A phenylalanine on a helix of the target, a HEAT repeat domain-containing protein from Hymenobacter, sits amid a largely helical site lined with tyrosines, small residues and polar groups. The binder is an 80-residue minibinder. All structures and effects reported here are a model's predictions, plausible but not checked by experiment.

Target sequence: MPSSSVAPLQALVFVEDWPIARSAFQQLTALGSSEVVAFYLSLLEHPNALLRNQAAYGLADIGNPQAVPALLRAIFKPEHVDNNGSIVYALLQFDCADLLEEIMLIIFYHGAEASFTANVALQEQAFNVTLAQKISIQHHWQLVKANPSEAVVSLGIDYLDEVLDELFEGV

Starting binder sequence: KKLRFLLNKLKFLFFKLARLIYQEGGLPEDPDYTPDDIFEEFKEDPEKFPDASEEIIELMEEMEEVEDAIEEEEEEEEEE

Backbone model:
Amino acid sequence: MPSSSVAPLQALVFVEDWPIARSAFQQLTALGSSEVVAFYLSLLEHPNALLRNQAAYGLADIGNPQAVPALLRAIFKPEHVDNNGSIVYALLQFDCADLLEEIMLIIFYHGAEASFTANVALQEQAFNVTLAQKISIQHHWQLVKANPSEAVVSLGIDYLDEVLDELFEGV
Amino acid sequence: KKLRFLLNKLKFLFFKLARLIYQEGGLPEDPDYTPDDIFEEFKEDPEKFPDASEEIIELMEEMEEVEDAIEEEEEEEEEE
């Protein structure tokens, strides 16, 4: 359904008047078509963080798992690392069973919103843990414990030790 | 670990509240009026927020439940 009704809404997300842009995002997300998904994927690396965030929320609401690789790319783009909490939240609405290493890197190295968001998902989801992931995550954790971010200190070093011990049981 | 998880979850919920407030009306320009202030006002009188979306109200109710759980855990740890 590529139609003239989508194109006007697409244009409106770029206007400076936030209520108008927000309404356009809401209407596009309600349509939820493959064309809307493609549009939101194109916005995930936009220089404007507001547009990235709204596209990410829309992708999570639509729920198409095609979005997961693009959400990950946007999260780990170096210029997004301290301003990607909304995109991390959106990723975590999807099945993350195979993404333990990515989630731990977010906790260890990203900003506070992202770290606290990923931590809740770490506790609420189940993960397929591989030996390779364990080795990589333990290596990062030793580096991080030597010079932890404020987010990691706030989450709690002893707490994260216990979380990792539990995640790696039998691995 | 249970108490620390609840504290961490509450902080996550404050980030979520900030996001929903911004998404629905934009962030306040007053840096002294924070999601903490909004949540404290909600706890004192929830009916002060007749225009808040159902999602924001449900979030603040969840935040109260987490705070209650934190207080219960703190009391249990003190008794040990």

The binder lays its first helix along the site. Its N-terminal end lies at target Y159, its middle at that phenylalanine, F116, and its far end near target Y57. Each variant is compared with the parent, the best design up to that point.

The first variant combines Q23->S and E24->D, and the predicted effect is neutral. Binder Q23 packs against target Y57, and both original residues form backbone hydrogen bonds with target R22. The shorter side chains only graze the target, so those contacts seem dispensable. The parent is retained.

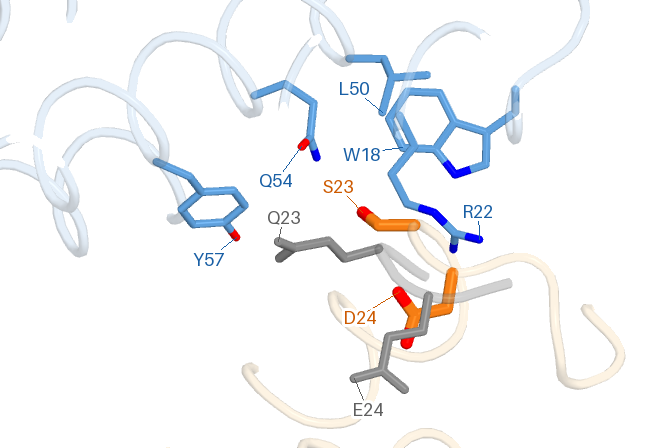
Q23->S and E24->D near target W18, R22 and Y57, with old side chains in gray, new ones in orange and target residues in blue. Throughout, dashed lines are the polar contacts of just the one model drawn; a bond that most other predictions lack is treated as absent in the text.

For F15->Y with R19->I, the predicted effect is strongly negative. In the parent, F15 rests on target A112, E113 and F116, and R19 on target Y57. The variant has no reliable pose, so neither the added hydroxyl nor the branched side chain can be singled out.

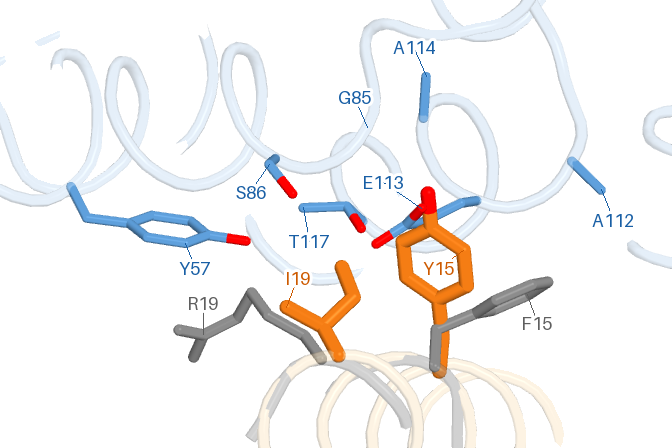
F15->Y and R19->I, laid onto the parent's pose, near target Y57, A112 and E113.

Pairing R4->E with R19->K has a large negative predicted effect. Binder R4 hydrogen-bonds to the backbone of target S154 and packs on Y159. Glutamate reverses its charge and cannot donate such a bond, while lysine keeps the charge at position 19. The model cannot place this variant with confidence, leaving the cause open.

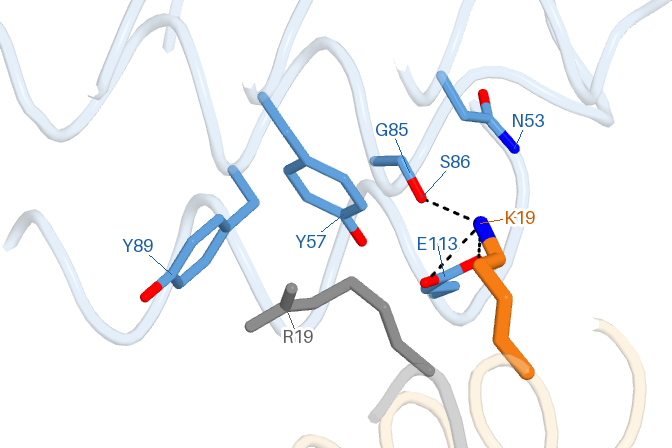
R19->K near target Y57, S86 and E113.

K1->M together with Y22->E gives a positive predicted effect. Methionine keeps the lysine's packing on target Y159 and E162 but gives up a salt bridge to E166. Binder Y22 lies against target L50, whereas the glutamate only brushes target N53. These contacts do not explain the gain. Both replacements enter the parent.

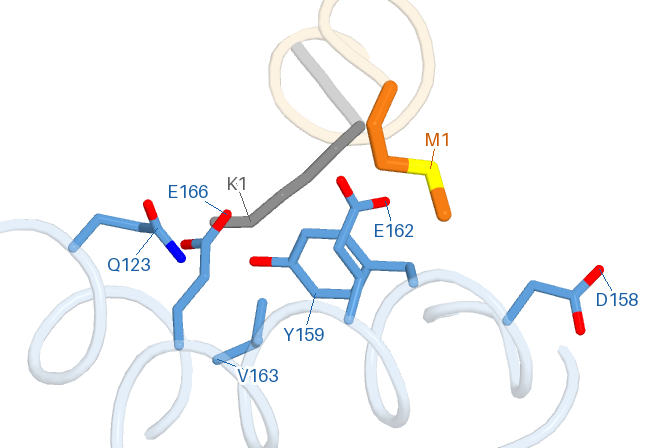
K1->M near target Y159, E162 and E166.

With F12->H, the predicted effect is sharply negative. Binder F12 packs among target Y89, F116, T117 and V120. The binder now adopts a different pose, with the histidine hydrogen-bonded to target Y57 and lying against S86 and Y89. A smaller, polar ring probably suits the original, largely nonpolar patch poorly.

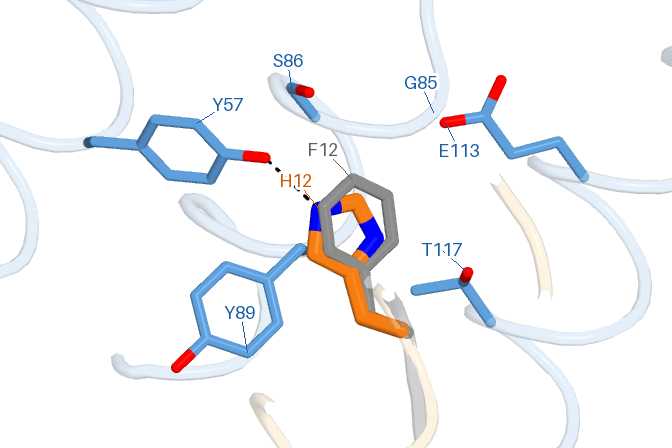
F12->H near target Y57, S86 and Y89, with the parent laid onto the new pose.

F15->L is also strongly negative in its predicted effect. Leucine still touches target E113 and F116 but no longer reaches A112, and binder N8 and F12 both lose contact with target F116. Hydrophobicity alone appears insufficient here: the broad phenyl ring may also keep its neighbors seated.

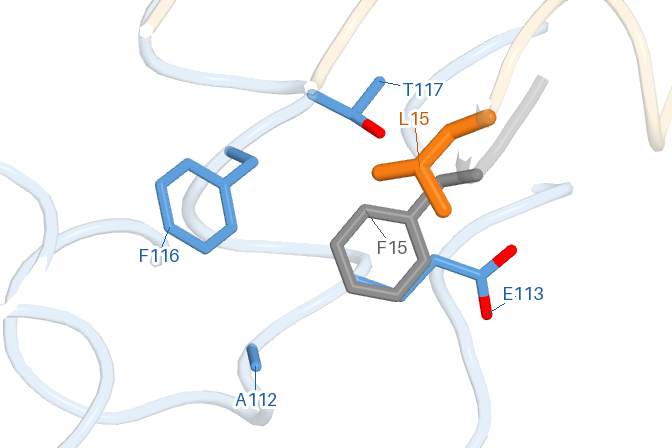
F15->L near target A112, E113 and F116.

The predicted effect of Q23->G is negligible. Glycine loses the packing on target Y57 but keeps the backbone hydrogen bond that this parent makes to target W18. As with serine, the glutamine side chain seems to matter little. The parent stays unchanged.

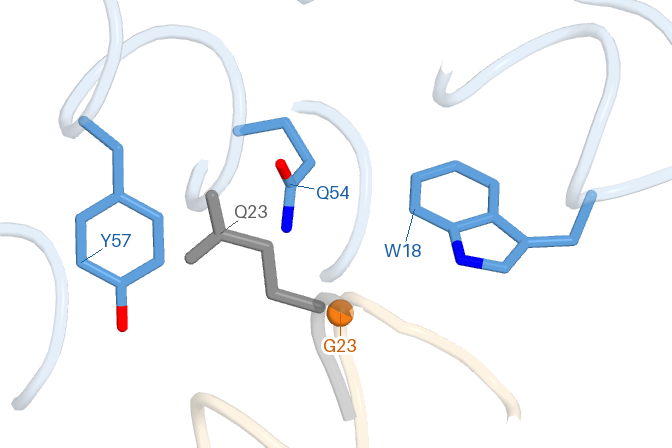
Q23->G near target W18, Q54 and Y57.

Combining R4->M and E24->L produces a large negative predicted effect. Methionine preserves the packing on target Y159 but cannot hydrogen-bond to the S154 backbone. Position 24 makes only glancing contact before and after. The lost bond is the likelier cause, although it is not tested alone.

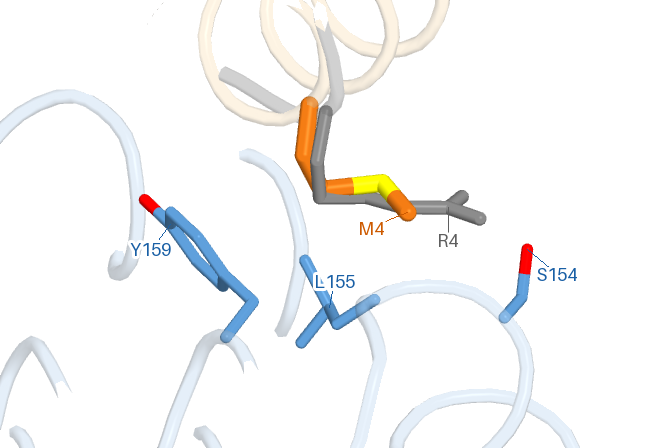
R4->M near target S154, L155 and Y159.

For F12->Y with I21->L, the predicted effect is neutral. Tyrosine keeps the contacts with target F116, T117 and V120, though not Y89, and neither residue at binder position 21 touches the target consistently. A six-membered aromatic ring appears to serve at position 12 even with a hydroxyl. Neither replacement is carried forward.

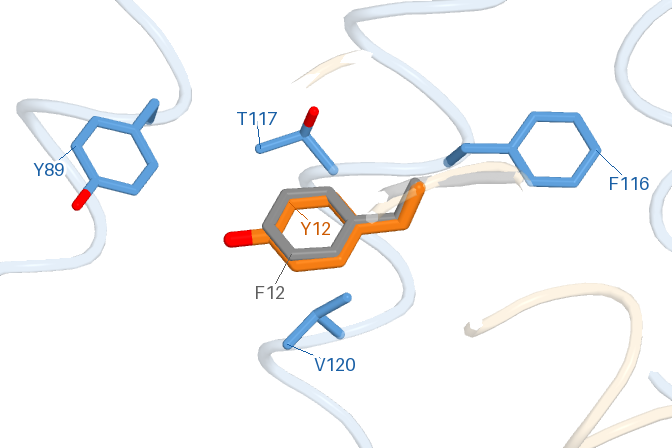
F12->Y near target Y89, F116, T117 and V120.

E22->L has a negative predicted effect. The binder's light contact with target N53 gives way to an equally light one with W18, and binder R19 loses its packing on target E113. A polar side chain may suit this position better, but such faint contacts offer little explanation.

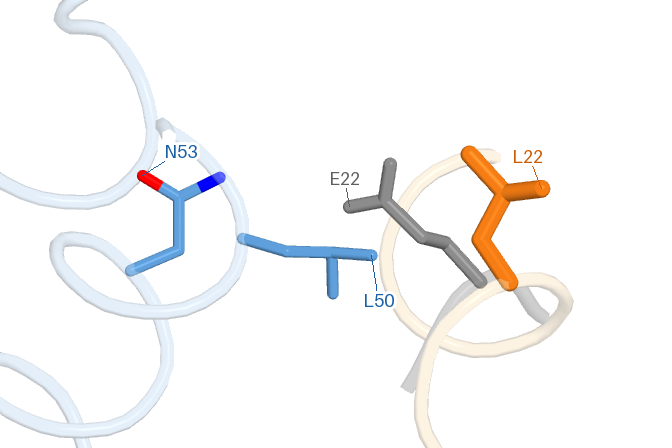
E22->L near target L50 and N53.

When N8->D accompanies F15->I, the predicted effect is strongly negative. Binder N8 packs on target F116 and L155 and hydrogen-bonds to the L155 backbone. Aspartate lacks the amide donor, and isoleucine removes the ring at position 15, as leucine does. Either could be responsible, and no dependable pose emerges.

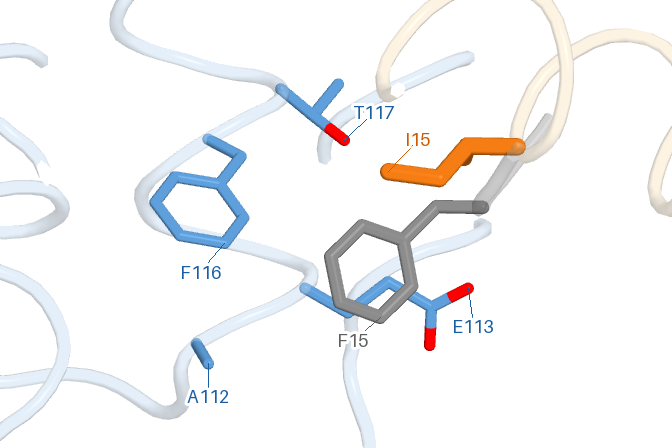
F15->I near target A112, E113 and F116.

R4->Q with F5->I yields a positive predicted effect. Glutamine keeps the arginine's hydrogen bond to the backbone of target S154 and its packing on Y159, and adds both kinds of contact with L155. Isoleucine touches target Y159 as well as Q123, the phenylalanine's partner in this parent. The shorter, neutral amide plausibly fits this stretch of backbone well, but the credit belongs to the pair, and both join the parent.

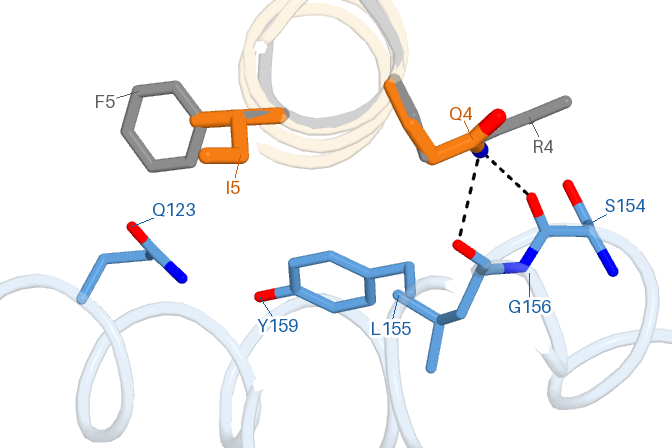
R4->Q and F5->I near target Q123, S154, L155 and Y159.

The predicted effect of R19->F is positive. In the parent, arginine hydrogen-bonds to target N83 and S86 and forms a salt bridge with E113. Phenylalanine instead packs among target Y57, G85, S86, Y89 and E113, with a backbone hydrogen bond to Y57. Binder E22 also gains hydrogen bonds to target R22 and N53. A ring filling the space between the tyrosines seems worth more than the salt bridge, and F19 is carried forward.

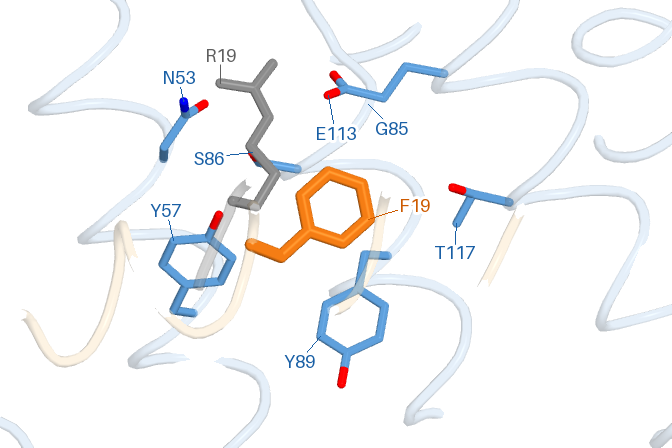
R19->F near target Y57, G85, S86, Y89 and E113.

K11->Q is negative in its predicted effect. Both side chains pack on target F116, but in the variant binder F19 loses its hydrogen bond to target Y57 and its contact with G85. Lysine's longer chain or its charge may help position the helix, though the local contacts show no clear cause.

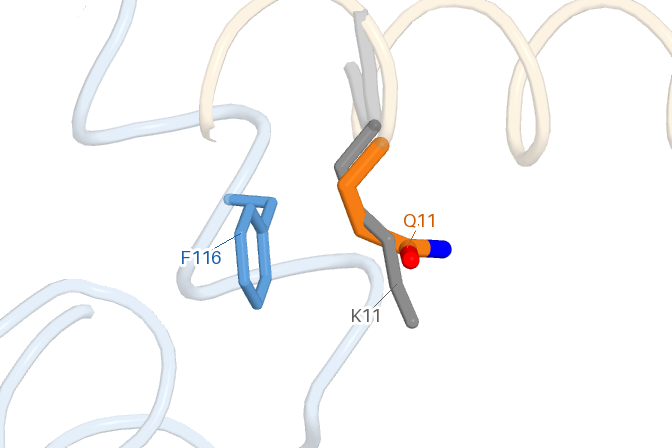
K11->Q beside target F116.

Together, F12->L and F19->S have a large negative predicted effect. Leucine touches target F116 and T117 but misses Y89 and V120. Serine hydrogen-bonds to target Y57 without any of the ring's packing, and binder E22 loses its bonds to target R22 and N53. The loss of either ring, or both, probably accounts for the result.

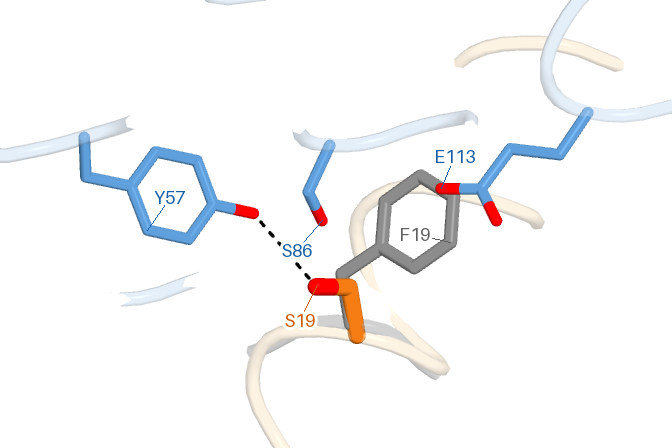
F19->S near target Y57, S86 and E113, with the parent laid onto the new pose.

For F12->A with P50->K, the predicted effect is strongly negative. Alanine reaches only target F116, leaving Y89, T117 and V120, and binder F19 loses contact with target G85 and Y89. Binder position 50 lies in a loop with no lasting target contact in either form. The missing ring is the more likely cause, although an effect on the binder's fold cannot be excluded.

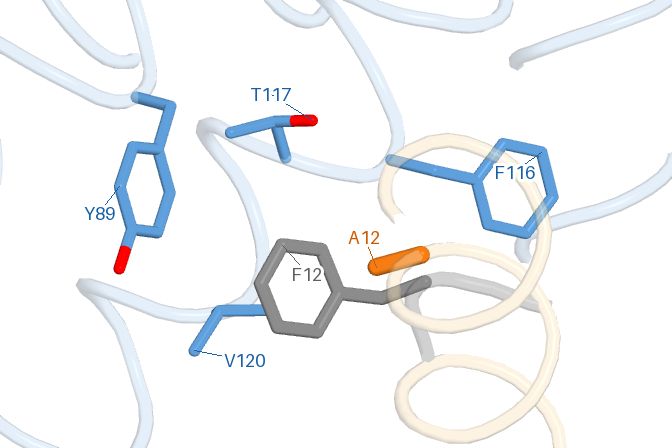
F12->A near target Y89, F116, T117 and V120.

Q4->H carries a large negative predicted effect, and the model finds no convincing pose. Histidine can donate hydrogen bonds, but its rigid ring may be unable to reach the backbone of target S154 and L155 as glutamine does. The parent is retained.

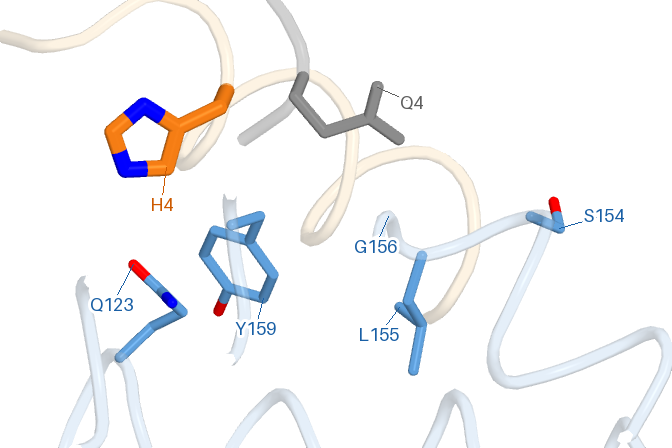
Q4->H near target S154, L155 and Y159.

The best design overall carries K1->M, R4->Q, F5->I, R19->F and Y22->E. It is predicted to be far better than the starting binder, and its interface is modelled with confidence.

Final binder sequence: MKLQILLNKLKFLFFKLAFLIEQEGGLPEDPDYTPDDIFEEFKEDPEKFPDASEEIIELMEEMEEVEDAIEEEEEEEEEE

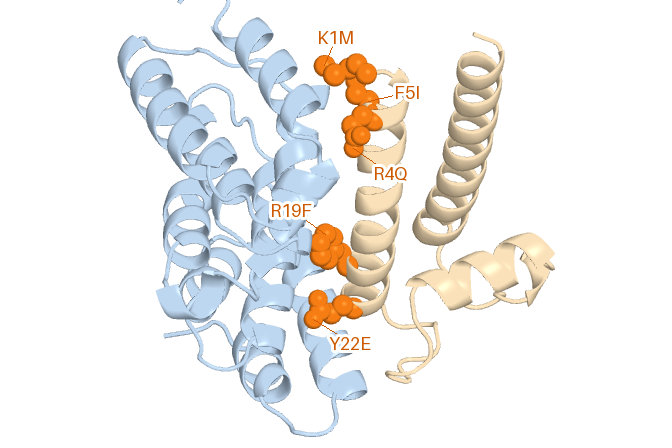
The final complex, with the target in pale blue, the binder in pale orange and side chains that differ from the start as orange spheres.

The predictions favor a helix with large aromatic residues at binder positions 12, 15 and 19. Phenylalanine, or apparently tyrosine, suits position 12 against target T117 and V120. Phenylalanine suits position 15 against target A112, E113 and F116, and position 19 between target Y57 and Y89. At the N-terminal end, the model favors flexible hydrogen-bond donors, Q4 and N8, facing the backbone of target S154 and L155, while binder M1 and I5 cover target Y159. It also prefers lysine to glutamine at position 11, and glutamate to leucine at position 22, where the final design bonds to target N53, Y57 and S86. Position 23 tolerates small residues.

The predictions disfavor histidine at binder positions 4 and 12 and leucine at 15. On the weaker evidence of paired replacements, they also argue against removing the rings at 12 and 19, adding a hydroxyl at 15, or placing side chains that cannot donate a hydrogen bond at 4 and 8.